Researcher: The target is a DUF952 domain-containing protein, possibly just one domain of it, and the binder is a nanobody.

Target sequence: MSRATTAFKVLTADQMAALEDDEFEGAPVDIADGYIHLSTAEQLTETVDKHFAEQSDLWVAAVDLEALGERVKWEEARGGQLFAHIYGVLPLCVVTAYGALKRDEDGSVRLPVAG

Starting nanobody: QVQLVESGGGLVQAGGSLRLSCAASGSTSSILGMGWYRQAPGKQRELVAAISSRGSTDYADSVKGRFTISRGNAKNTVYLQMNSLSVEDTAVYYCAASDVFILTPYNSYYVYDYWGQGTQVTVSS

The predicted pose of the binder on its target:
Amino acid sequence: MSRATTAFKVLTADQMAALEDDEFEGAPVDIADGYIHLSTAEQLTETVDKHFAEQSDLWVAAVDLEALGERVKWEEARGGQLFAHIYGVLPLCVVTAYGALKRDEDGSVRLPVAG
Amino acid sequence: QVQLVESGGGLVQAGGSLRLSCAASGSTSSILGMGWYRQAPGKQRELVAAISSRGSTDYADSVKGRFTISRGNAKNTVYLQMNSLSVEDTAVYYCAASDVFILTPYNSYYVYDYWGQGTQVTVSS
Repeated sequence: MSRATTAFKVLTADQMAALEDDEFEGAPVDIADGYIHLSTAEQLTETVDKHFAEQSDLWVAAVDLEALGERVKWEEARGGQLFAHIYGVLPLCVVTAYGALKRDEDGSVRLPVAG
Repeated sequence: QVQLVESGGGLVQAGGSLRLSCAASGSTSSILGMGWYRQAPGKQRELVAAISSRGSTDYADSVKGRFTISRGNAKNTVYLQMNSLSVEDTAVYYCAASDVFILTPYNSYYVYDYWGQGTQVTVSS
């Protein structure tokens, strides 16, 4: 299978504002781990359920992995899945969409895409 | 969900002014932008003016200098001040809101998924 060309970052309101200003340097976990964590479309709902369940006012940004090039590494994490990691900054210019986090009727996180 | 209610439409003589209002309710913290569209009989719906949650504005060329979009306190109301009206401005005016922003290397835009019922503006000669 080919790898996804788009992945997603879940952001707090303050982090989304920083991203809009080209000042986002990573969430605390990104800084601690040394790379920015992303989720594929298929991984996104679990990411939100597992790591953001108690938080409100969340945002989702769609990231063009092809635009980031070699700064994106696909690395195994718990469970044997590959996750996209950015070694470096996440600039606004590679973000293709963003919006407030919403869920579909089945509970899955809705991707920020053109309607 | 976001609900939008327009008000302020009506009949006005050419050269006159009207102020339209649009009140948003529901999940208003998710709104990234709001705007006004209009549709005259037999024409396609067209953008009139838009304002982002950060205050950036955009106008159709046909209304620049005559119309002003602004946002009220708490960012859940927008206004359209329409001055120097002409018969060409006769249309149903729709309030619209967006909670998704699309960026490409060449342009950026809001996706408007929420629409009001419309308010009629009629300009008589």

What does the site look like?

Modeller: It includes the target's strand residues W59 and T96 to A100, helix residues such as E20, D21 and L92, and loop residues such as D57, V95, K102 and P112. Numbering is sequential along each chain and follows no antibody scheme. All structures and outcomes here are computed, with no experimental backing.

Researcher: Say we swap D to N at position 99, in the binder's CDR3 loop. Gain, loss, or no real change in binding?

Modeller: A predicted loss. Asparagine keeps roughly the shape of aspartate but drops its negative charge. Neither the start nor this mutant can be placed reliably on the target, so contacts cannot explain the result. The start remains our working design.

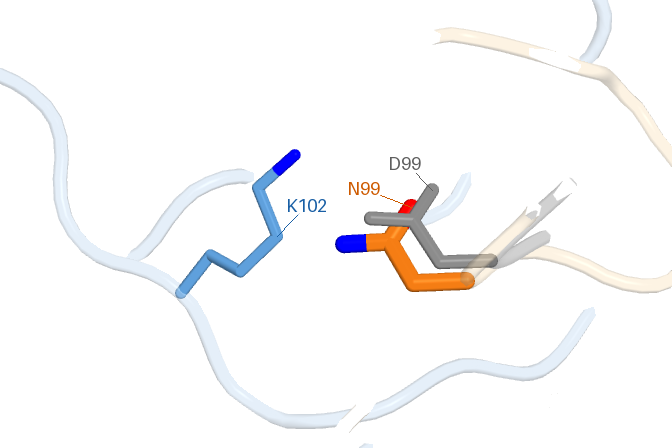
The D to N swap at binder position 99, with the old side chain gray, the new one orange and target K102 blue. Throughout, dashed lines are the polar contacts of just the one model drawn; only those that persist from model to model count as bonds in the text.

Researcher: Could L to H at position 103, also in CDR3, boost affinity?

Modeller: No, it is predicted to reduce binding. A flexible hydrophobic side chain becomes a more polar ring, but the binder's placement stays too uncertain to say why that hurts.

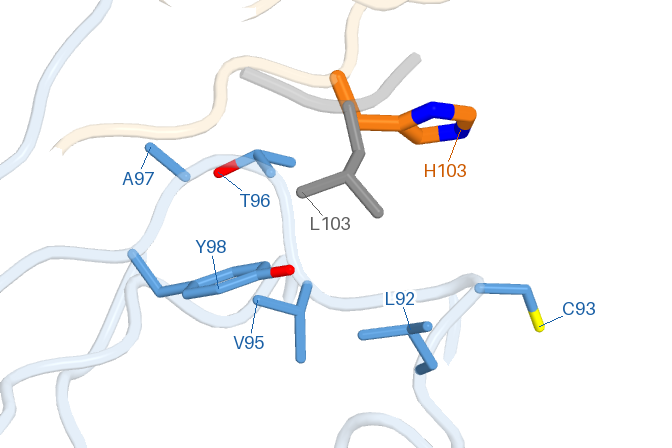
The L to H swap at binder position 103, with target L92, V95, T96 and Y98.

Researcher: Does the mutant with V to W at position 100 in CDR3 bind less well than the working design?

Modeller: Yes, less well in the prediction. Tryptophan is much bulkier than valine and may be hard to accommodate, though there is no dependable pose to support that inference.

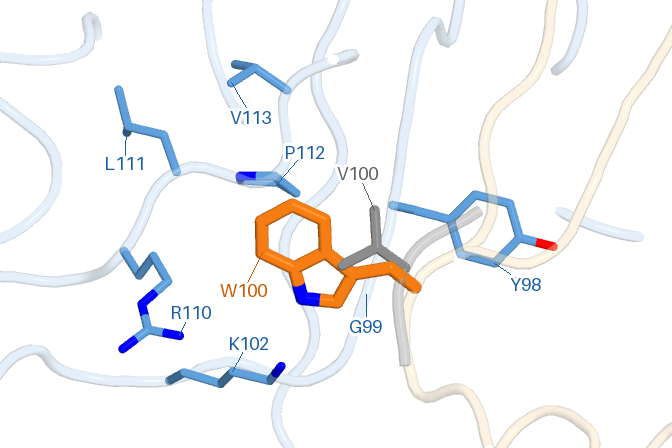
The V to W swap at binder position 100, with target residues including G99, K102 and P112.

Researcher: Would L to S at position 103 make the binder better?

Modeller: Probably not; predicted binding looks about the same. This mutant does have a modelled contact, a hydrogen bond between the backbones of binder S103 and target T96. That kind of bond needs no large side chain, but it brings no clear advantage here, so we keep leucine.

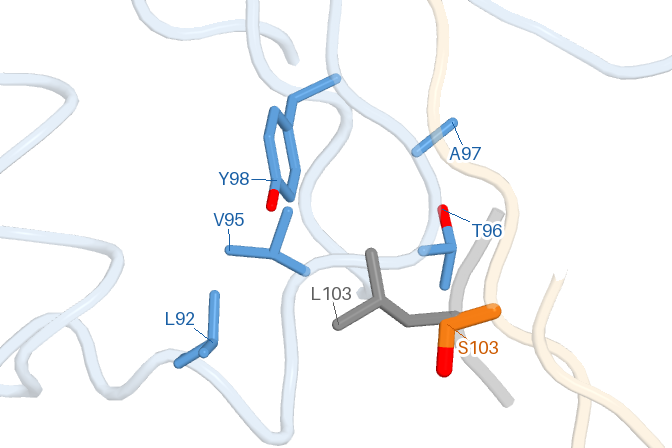
The L to S swap at binder position 103, with target L92 and V95 to Y98.

Researcher: Should I expect D to Y at position 99 to boost binding?

Modeller: No, expect a decline. A small acid gives way to a large, neutral aromatic group. With neither version settling into a trustworthy pose, I cannot separate the effects of size and charge.

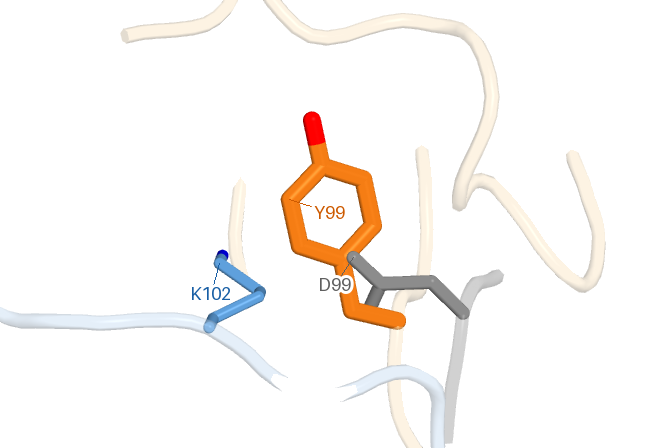
The D to Y swap at binder position 99, with target K102.

Researcher: Say we put S to R at position 53 into CDR2. Does binding rise, fall or hold?

Modeller: It is predicted to rise. The serine version had no reliable placement, whereas binder R53 forms a salt bridge with E20 on a target helix. Arginine's reach and positive charge suit that acidic residue and may help anchor the nanobody. This mutant becomes the working design.

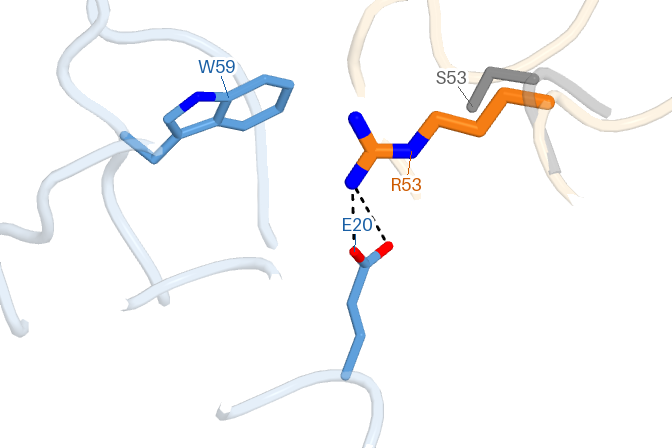
The S to R swap at binder position 53, with target E20 and W59.

Researcher: Could F to R at position 101, in CDR3, strengthen binding?

Modeller: Yes, the predicted gain is large. Binder F101 already rested against target Y98, with a hydrogen bond between their backbones. R101 keeps both interactions and adds another hydrogen bond to Y98, while binder S29 in CDR1 gains one to target D57. Arginine can lie along a ring while also offering a polar tip, which may suit tyrosine, though the CDR1 contact could contribute too. We carry R101 forward with R53.

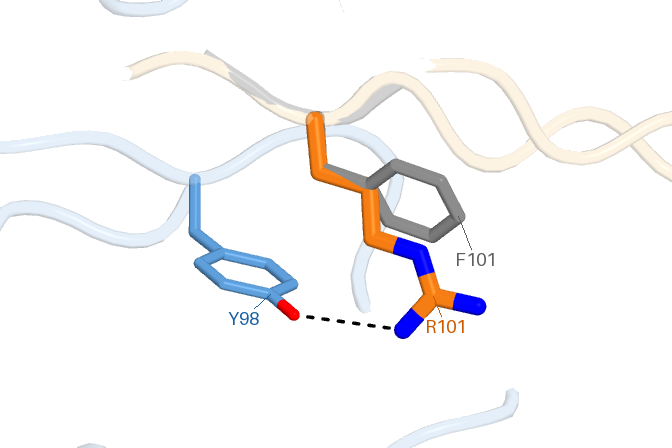
The F to R swap at binder position 101, with target Y98.

Researcher: Does the mutant with L to P at position 103 bind less well than this working design?

Modeller: Yes, far less well, as modelled. Binder L103 nestles against target L92, V95, T96 and Y98, and its backbone hydrogen bonds to that of T96. With proline, the binder no longer has a convincing pose. Proline lacks a backbone amide hydrogen and restricts the chain's shape, so it plausibly disrupts pairing with the target strand. Leucine stays.

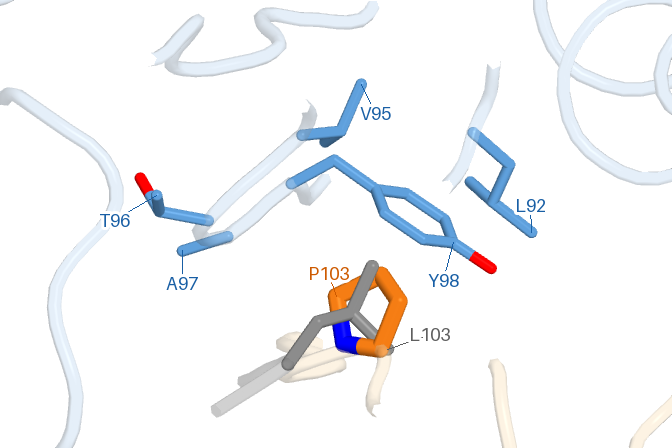
The L to P swap at binder position 103, with target L92 and V95 to Y98.

Researcher: Would D to N at position 99 make the binder better now that R53 and R101 are present?

Modeller: Probably not; the prediction is again worse. Binder D99 has a backbone hydrogen bond with target A100 and a salt bridge with target K102. N99 keeps only the backbone bond. Binder R54 gains a salt bridge to target E20, but that apparently does not make up for losing the link to the lysine. We keep aspartate.

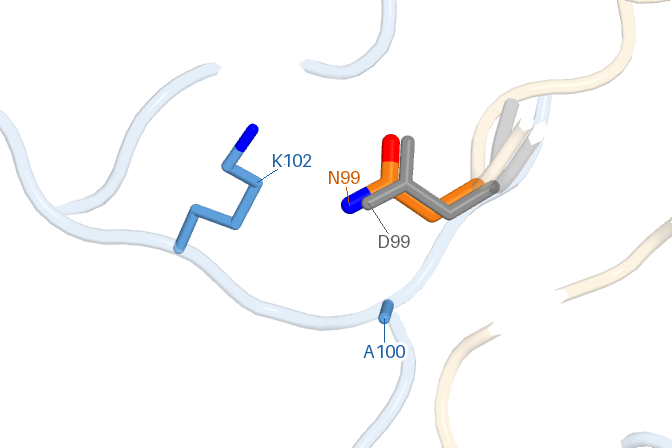
The D to N swap at binder position 99, with target A100 and K102.

Researcher: Should I expect V to M at position 100 to improve binding?

Modeller: Yes, a boost is predicted. Binder V100 only grazes target Y98, G99 and K102, while M100 settles against target G99 and P112. Methionine is longer and flexible, so it probably reaches a nonpolar surface that valine cannot, without the rigid bulk of tryptophan. M100 joins the working design.

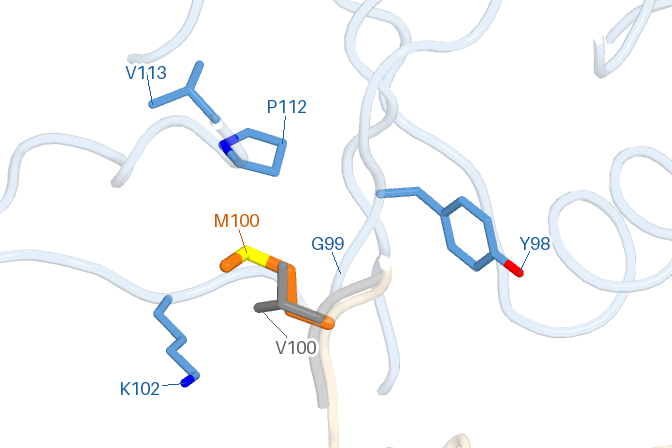
The V to M swap at binder position 100, with target Y98, G99, K102, P112 and V113.

Researcher: Say we swap L to I at position 103. Gain, loss, or no real change?

Modeller: No real change in predicted binding. Isoleucine touches the same target residues as leucine, L92, V95, T96 and Y98, and preserves the backbone bond to T96. This patch seems to accept either branching pattern, and the working design retains leucine.

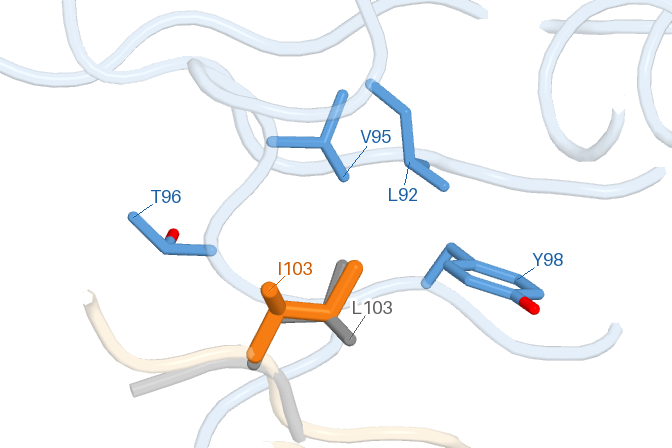
The L to I swap at binder position 103, with target L92, V95, T96 and Y98.

Researcher: Could R to E at position 101 raise affinity?

Modeller: No, it is expected to lower it. Like arginine, binder E101 lies against target Y98 and makes both the backbone bond and the additional hydrogen bond, so the contacts do not explain the drop. Reversing the charge may be unfavorable at a site with several acidic residues, but that is conjecture. Arginine stays.

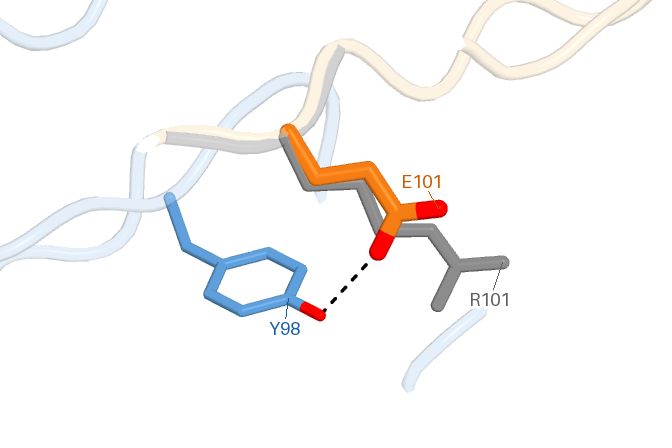
The R to E swap at binder position 101, with target Y98.

Researcher: Does the mutant with L to Y at position 32, in CDR1, bind less well than the working design?

Modeller: Yes, and the computed loss is large. Binder L32 sits against the aromatic side chains of target W59 and Y98. With tyrosine there, the nanobody cannot be placed with confidence. A longer, rigid side chain with a hydroxyl may crowd a spot that suits leucine, which we keep.

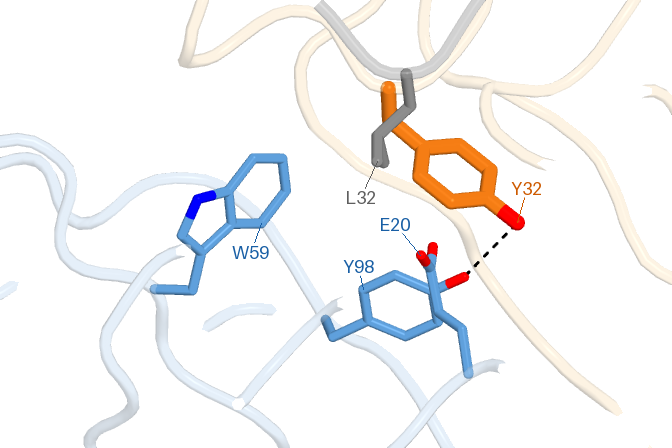
The L to Y swap at binder position 32, with target E20, W59 and Y98.

Researcher: Would D to Q at position 99 improve the binder?

Modeller: Probably not; it looks about level in the prediction. Binder Q99 retains the backbone bond and packing with target A100. In place of the salt bridge, it rests against target K102 and hydrogen bonds to it, and binder Y114 gains a hydrogen bond to that lysine too. These contacts may compensate for the lost charge, which the shorter asparagine apparently could not do. D99 remains.

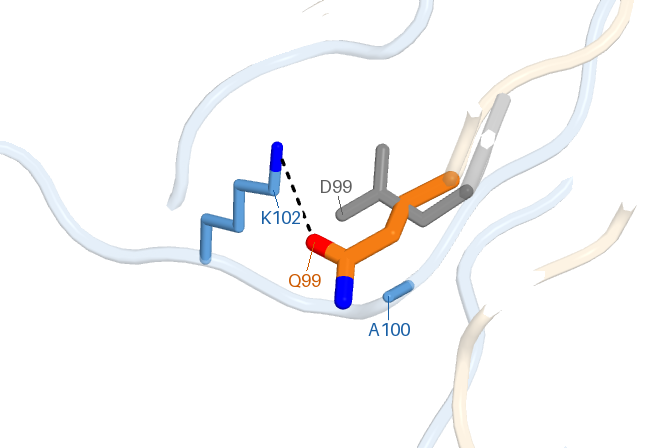
The D to Q swap at binder position 99, with target A100 and K102.

Researcher: Should I expect M to D at position 100 to boost binding?

Modeller: No, expect a steep decline. Binder D100 forms a salt bridge with target K102, but methionine's packing against target G99 and P112 disappears. The new charge pair seems a poor trade for that nonpolar contact, perhaps partly because an acid is costly to pull out of water. We keep methionine.

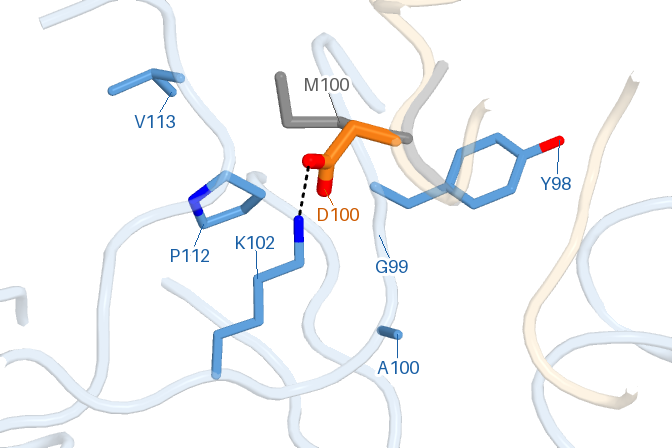
The M to D swap at binder position 100, with target residues including G99, K102 and P112.

Researcher: Say we swap R to S at position 101. Is binding stronger, weaker or much the same?

Modeller: Weaker, by the prediction. Serine keeps the backbone bond and still touches target Y98, but loses arginine's additional hydrogen bond. That bond is unlikely to be the whole explanation, since glutamate kept it and also fared worse. Arginine's length and positive charge may both matter, and it stays.

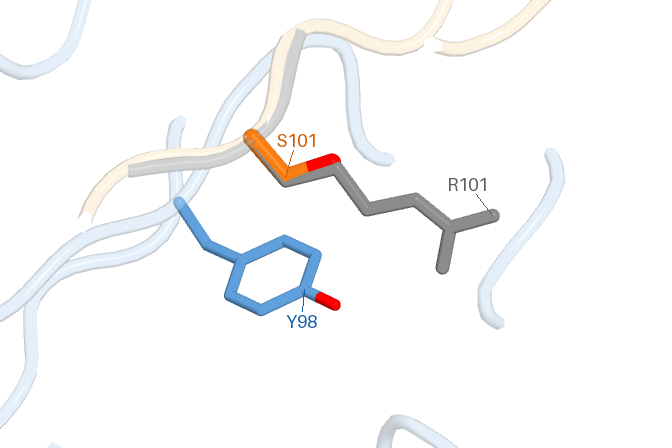
The R to S swap at binder position 101, with target Y98.

Researcher: Which design comes out best overall?

Modeller: The one combining S to R at position 53, V to M at position 100 and F to R at position 101. Its predicted binding is far better than the start's, although confidence in the modelled interface is only moderate.

Final nanobody: QVQLVESGGGLVQAGGSLRLSCAASGSTSSILGMGWYRQAPGKQRELVAAISRRGSTDYADSVKGRFTISRGNAKNTVYLQMNSLSVEDTAVYYCAASDMRILTPYNSYYVYDYWGQGTQVTVSS

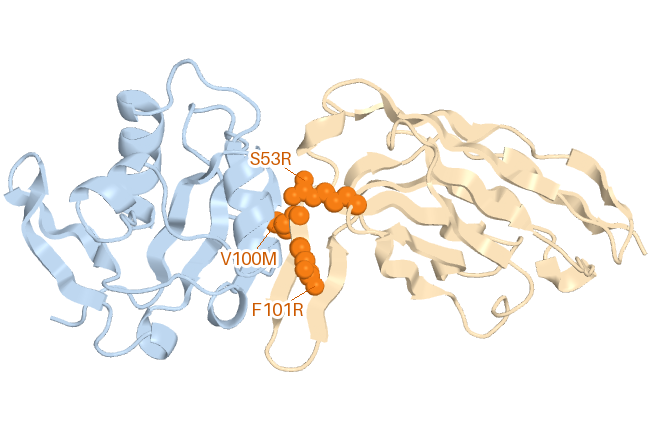
The whole final complex, with the target pale blue, the binder pale orange and the side chains that differ from the start as orange spheres.

Researcher: So what does this target want from a binder?

Modeller: The predictions favor a CDR3 that pairs with the target strand, backbone to backbone, through binder positions 99, 101 and 103 against target A100, Y98 and T96. Position 99 does best with a side chain that engages target K102, either aspartate or glutamine. Position 100 favors flexible, nonpolar methionine, and position 101 favors arginine. Leucine or isoleucine at 103 covers the hydrophobic patch, although serine was level with leucine in the starting design.

Around that core, they favor leucine at binder position 32 against target W59 and Y98, and arginine at 53 facing target E20. The final model also pairs binder S29 with target D57, R54 with target D21, I102 with target A114 and D113 with target K102, though no swap tests those binder positions.

In the binder, the predictions argue most strongly against proline at 103, tyrosine at 32 and aspartate at 100. They also disfavor asparagine at 99 and phenylalanine, glutamate or serine at 101, along with tyrosine at 99, tryptophan at 100 and histidine at 103, those last three tried only in the starting design.